Designing a minibinder for cysteine dioxygenase

Target, cysteine dioxygenase from Bacillaceae: MKLIESIKRIFDNIPSYEDVHLVQAVQDLNLTIEDISEYVVEPKELEYGRKVMYKSKDVEVIVVHLPSMAKTLIHDHGVSSGCILIVEGHVLNVLYQLKDKEPCPIYNQAQGFAKNDFFLVKKDTIHMMYNPSTSPTITFHVYSPPLKGGTVYHPPAK

Starting binder: GYLDVDGDPIEITPEIAAKLESMSERDLKVLMAALIYNVKRAGPDPKRKQAAATKILLRKFGLSQ

All structures and binding effects here are computed predictions, not experimental measurements.

Trial 1. What does K29Q do in the binder's helix 2, where Lys29 rests against target Tyr107? Prediction: Affinity is expected to stay about the same, so the starting design remains the parent, the best so far. Gln29 keeps the Tyr107 contact, suggesting that positive charge is dispensable here. Elsewhere, binder Arg59 gains a hydrogen bond to target Ser68, and binder Arg26 loses target Tyr96.

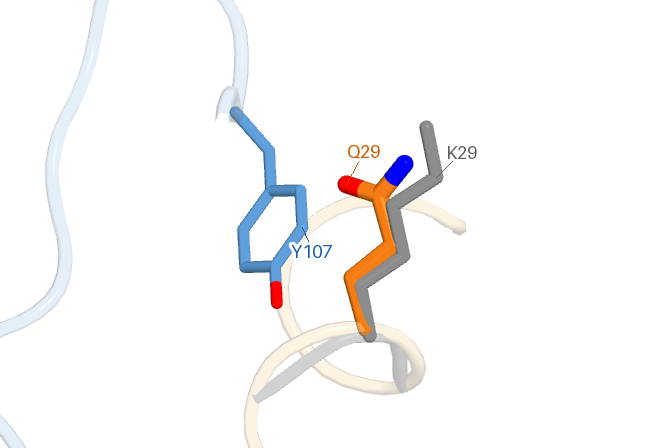
K29Q beside target Tyr107, with the old side chain gray, the new one orange and target residues blue. Dashes in these pictures mark polar contacts in a single prediction; the text goes by what most predictions agree on, which may be fewer bonds.

Trial 2. How does K29L fare, putting a hydrocarbon side chain in place of the lysine touching target Tyr107? Prediction: Predicted affinity falls sharply, and the edit is dropped. The model finds no reliable binding arrangement, so there are no contacts to interpret. Since lysine and glutamine both serve, the position may need a flexible side chain with a polar tip.

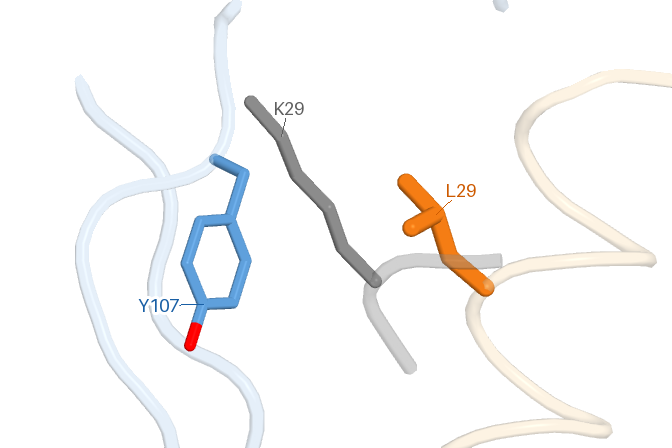
K29L with target Tyr107.

Trial 3. What follows from R26Y in helix 2, where binder Arg26 lies against target Tyr96 and Pro155? Prediction: The edit is expected to enhance affinity, and this design becomes the parent. Tyr26 keeps those partners, adds target Ile74, Cys104, Pro105 and Pro156, and hydrogen-bonds to the Pro105 backbone. Binder Lys60 also reaches target Met69. An aromatic ring probably fills this largely nonpolar, proline-rich site better than arginine does.

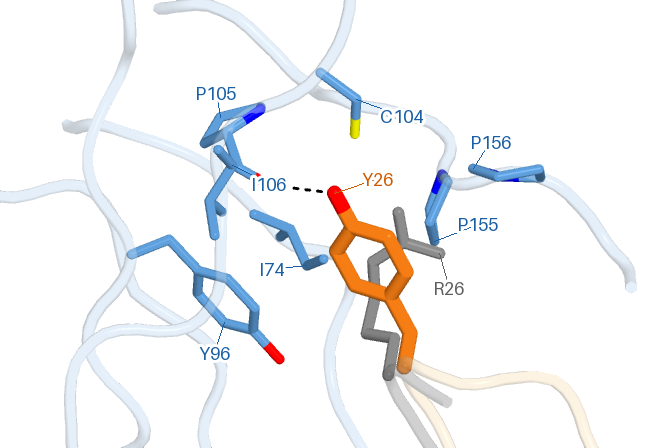
R26Y among target Ile74, Tyr96, Cys104, Pro105, Ile106, Pro155 and Pro156.

Trial 4. What is the effect of P14E in helix 1, where binder Pro14 has no lasting contact with the target? Prediction: The design is far less likely to bind, by the model, and the parent stays. Glu14 also stays clear of the target, but contacts shift elsewhere. Binder Ala34, Lys55 and Arg59 lose target Pro132, Thr134 and Met69, respectively. Binder Ile56 picks up target Thr134, and binder Leu57 meets target Met69 and Tyr130. The rigid proline may help hold the binder in shape.

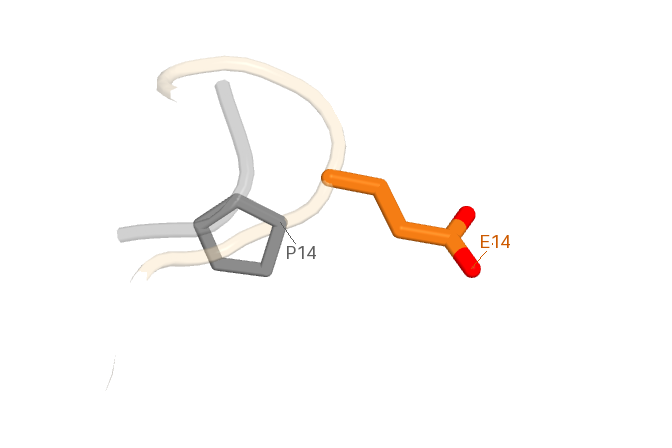
P14E, with the old binder overlaid on the new pose and no target residue near enough to show.

Trial 5. How does L58E play out in helix 3, where binder Leu58 has no consistent target partner? Prediction: Predicted affinity rises, and the parent now carries R26Y+L58E. Glu58 has no consistent partner either, and binder Arg41 loses its contact with target His90. These contacts do not explain the gain. One possibility is that glutamate suits a helix rich in lysine and arginine.

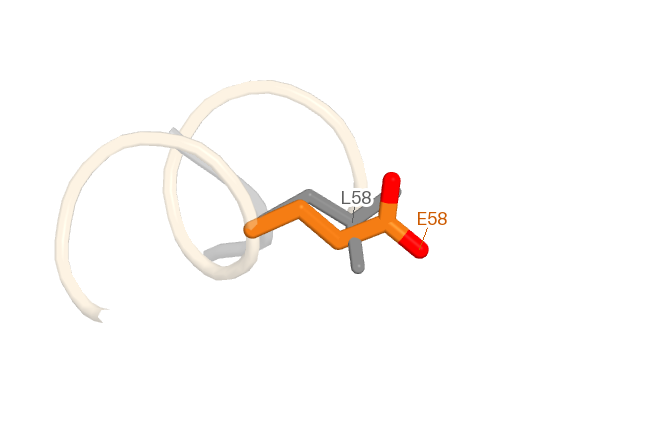
L58E, with no target residue close enough to draw.

Trial 6. What happens with S24P in a binder loop, where Ser24 only grazes target Pro156, Ala157 and Lys158? Prediction: The edit is predicted to be harmless but no help, and is not kept. Pro24 settles against Ala157 and Lys158. These end the target chain and may be too mobile to reward closer packing.

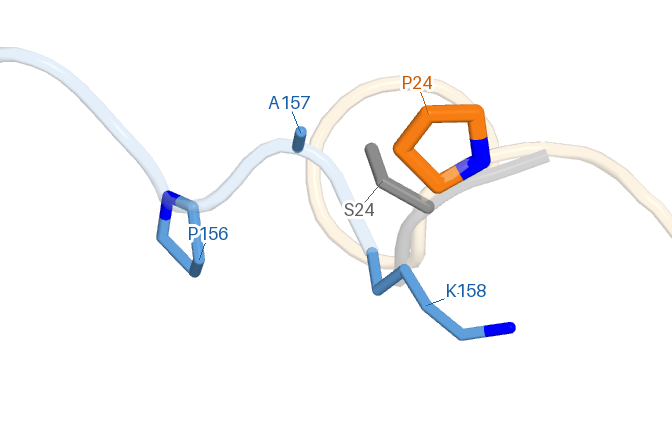
S24P near target Pro156, Ala157 and Lys158.

Trial 7. Does K55R matter in helix 3, where binder Lys55 leans on target Thr134? Prediction: Modelled affinity hardly moves, and the parent stands. Arg55 makes the same contact, as is plausible for another long, positively charged side chain.

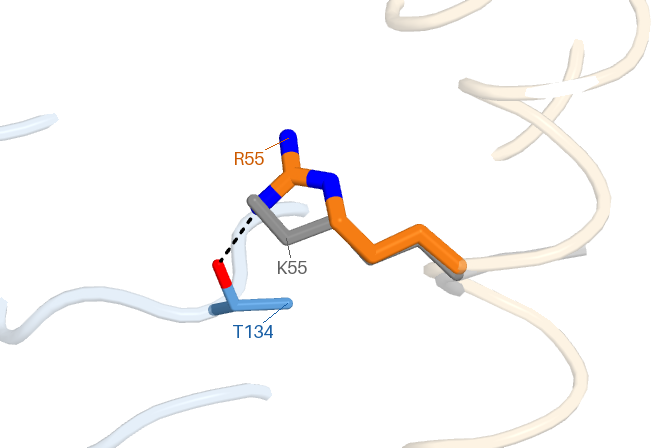
K55R beside target Thr134.

Trial 8. And what of K55Q, which removes the charge from that residue next to target Thr134? Prediction: Expected affinity is again about level, so Lys55 stays. Gln55 still touches Thr134, while binder Ser24 moves against target Lys158. The contact at position 55 seems to need no particular charge.

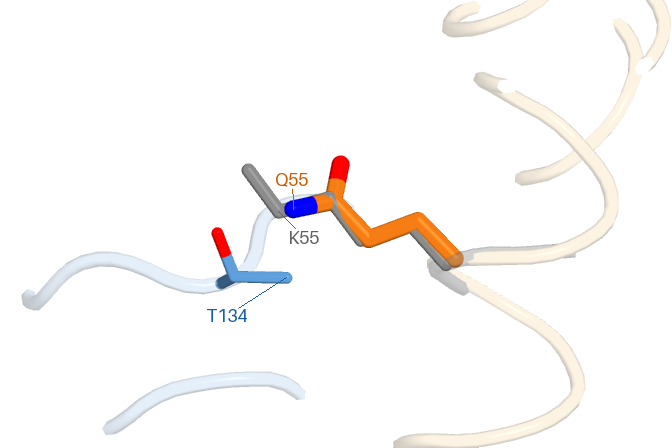
K55Q beside target Thr134.

Trial 9. What comes of Y37E in helix 2, where binder Tyr37 hydrogen-bonds to target His90 and presses against His90, Leu92, Gly112 and Pro132? Prediction: The edit is expected to reduce affinity and is discarded. Glu37 retains only Leu92, although binder Arg41 regains target His90. Glutamate probably cannot replace a ring that both covers this surface and positions a hydrogen bond.

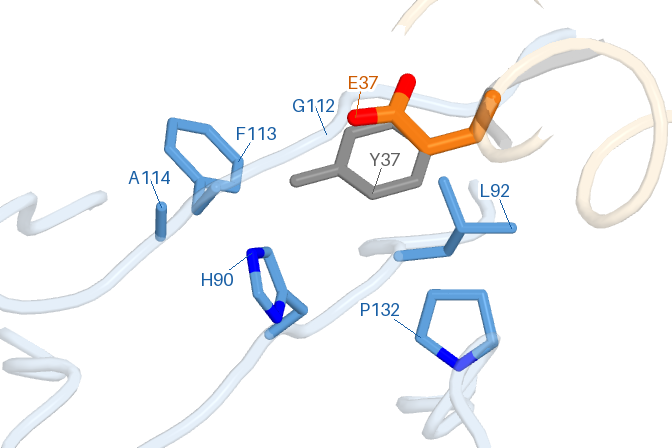
Y37E with target His90, Leu92, Gly112, Phe113, Ala114 and Pro132.

Trial 10. What does S24T do to the loop serine that brushes target Pro156, Ala157 and Lys158? Prediction: The design is about as likely to bind, by the model, and Ser24 is retained. Thr24 rests on Lys158. As with proline, a firmer touch on the target's tail appears to add little.

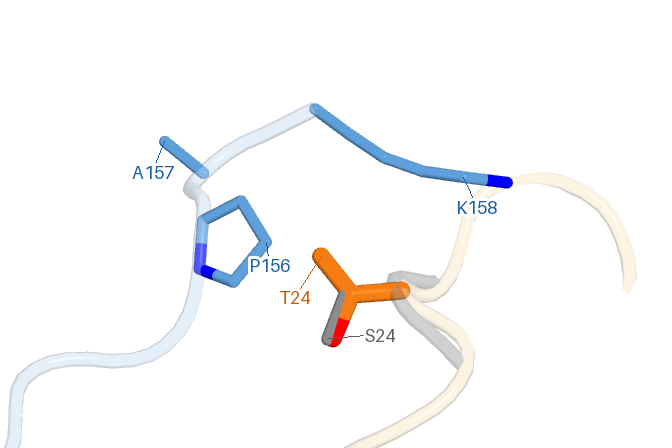
S24T near target Pro156, Ala157 and Lys158.

Trial 11. How does E21Q fare in helix 1, where binder Glu21 makes a backbone hydrogen bond with target Lys158? Prediction: Predicted affinity holds steady, and the parent is unchanged. Gln21 preserves the bond, which presumably does not rely on the side chain's charge.

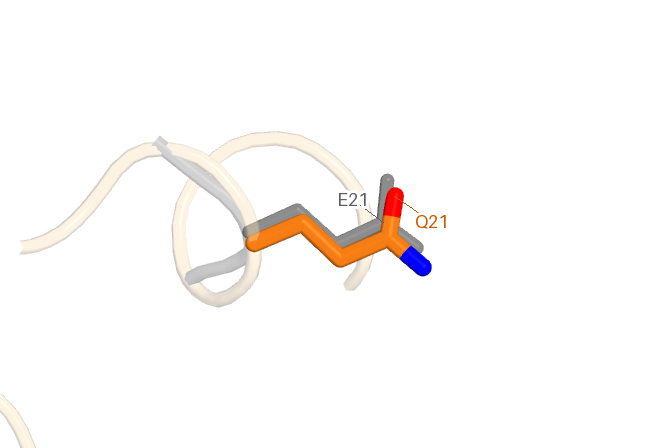
E21Q, with no target residue drawn.

Trial 12. What follows from R59H in helix 3, where binder Arg59 touches target Met69 and Thr134 and hydrogen-bonds to the Thr134 backbone? Prediction: The swap is predicted to be neutral and is not carried forward. His59 keeps the packing and hydrogen-bonds to target Ser68 instead. One polar contact may simply offset the other.

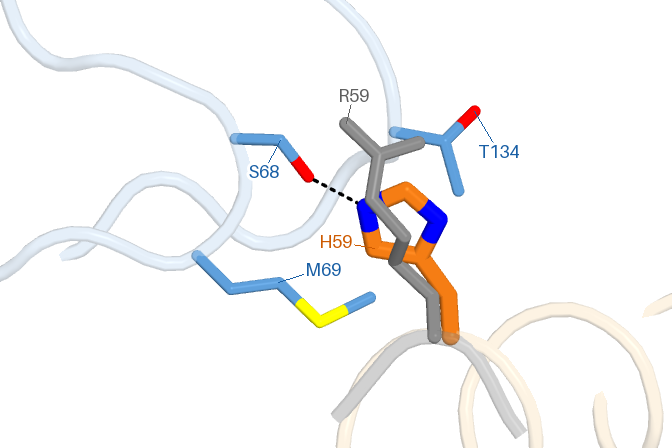
R59H with target Ser68, Met69 and Thr134.

Trial 13. What is the effect of Y26D, given that binder Tyr26 nestles among target Ile74, Tyr96, Cys104, Pro105, Pro155 and Pro156, hydrogen-bonding to the Cys104 and Pro105 backbone? Prediction: Predicted affinity falls, so Tyr26 stays. Asp26 merely skims target Tyr107 and Pro155. Binder Val30 gains target Tyr107 and binder Arg41 gains target His90, apparently without compensating. Aspartate is probably too short and polar for a site where tyrosine also outdoes arginine.

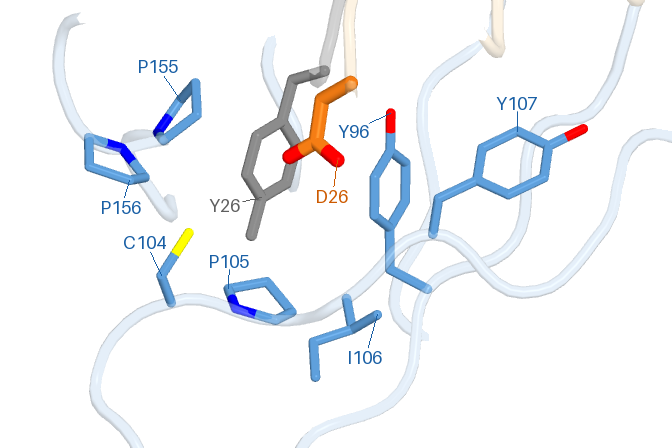
Y26D with target Tyr96, Cys104, Pro105, Ile106, Tyr107, Pro155 and Pro156.

Trial 14. What happens with I56S in helix 3, where binder Ile56 sits against target Met69? Prediction: The edit is predicted to be very harmful and is dropped. Ser56 scarcely reaches Met69, and binder Ala34 loses target Pro132. Binder Arg41 now packs and hydrogen-bonds with target His90, and binder Ser24 meets target Ala157. Serine likely gives up hydrophobic bulk that suits methionine and may also support the binder's helices.

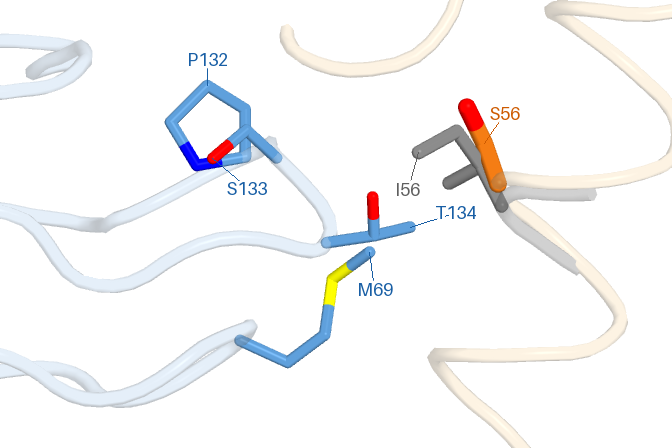
I56S with target Met69, Pro132, Ser133 and Thr134.

Trial 15. Does E21Y matter, placing a ring on the binder residue that has a backbone hydrogen bond with target Lys158? Prediction: No real change in affinity is expected, and Glu21 remains. Tyr21 keeps the bond and adds nothing, suggesting that its ring finds no surface to cover.

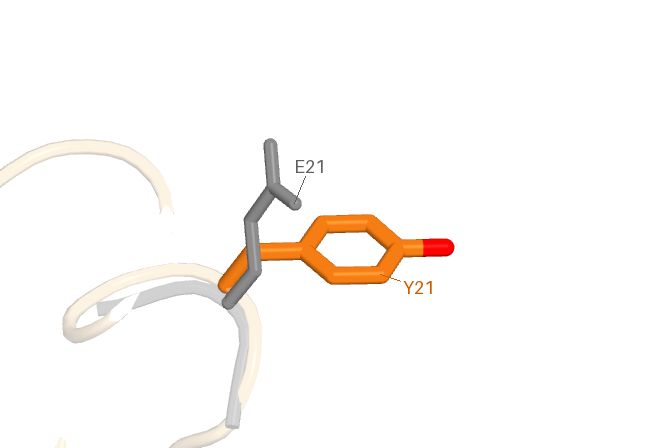
E21Y, with no target residue close enough to show.

Trial 16. How does A18E play out in helix 1, where binder Ala18 makes no regular target contact? Prediction: Computed affinity stays much the same, as does the parent. Glu18 likewise finds no partner and probably faces solvent. Set beside L58E, this suggests that added negative charge is not helpful everywhere.

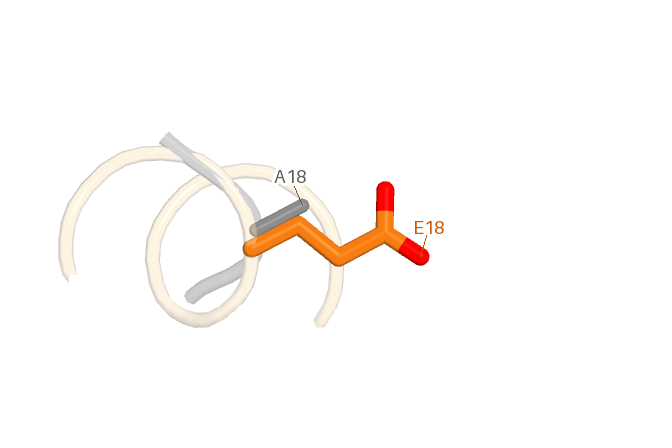
A18E, with no target residue drawn.

Trial 17. What comes of E21R, reversing the charge of the binder residue linked by a backbone hydrogen bond to target Lys158? Prediction: The edit is predicted to be harmless, with no gain, and is not kept. Arg21 loses steady contact with the target, while binder Ser24 comes to rest on target Lys158. The lost bond seems to be minor or easily replaced.

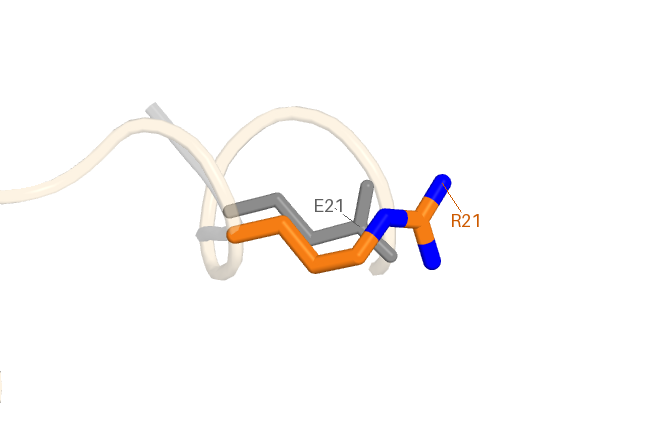
E21R, with no target residue near enough to draw.

The best design overall carries R26Y+L58E and is far more likely to bind, by the model, than the starting binder.

Final binder: GYLDVDGDPIEITPEIAAKLESMSEYDLKVLMAALIYNVKRAGPDPKRKQAAATKILERKFGLSQ

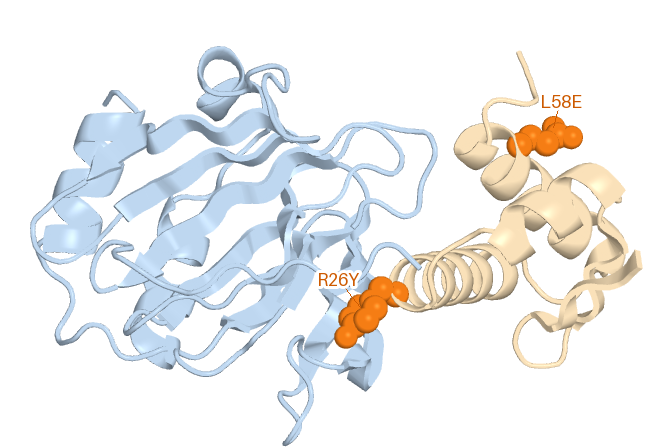
The whole final complex, with the target pale blue, the binder pale orange and the side chains that differ from the start as orange spheres.

The predictions favor an interface carried by the binder's helices 2 and 3. Position 26 does best with tyrosine, filling the site around target Tyr96, Pro105 and Pro155 and hydrogen-bonding to the backbone there. Position 37 favors tyrosine against target His90 and Leu92, and position 56 favors hydrophobic isoleucine against target Met69. Position 29 accepts long, polar lysine or glutamine beside target Tyr107. Binder Val30, Ala34 and Asn38 also meet the target along Met128, Tyr130 and Pro132, but their preferences are untested.

Away from the interface, the predictions favor proline at binder position 14 and glutamate at 58, while positions 18, 21, 24, 55 and 59 tolerate the substitutions tried. They argue against the acidic replacements tried at 14, 26 and 37, leucine at 29 and serine at 56, and offer little reward for extra contact with the target's tail.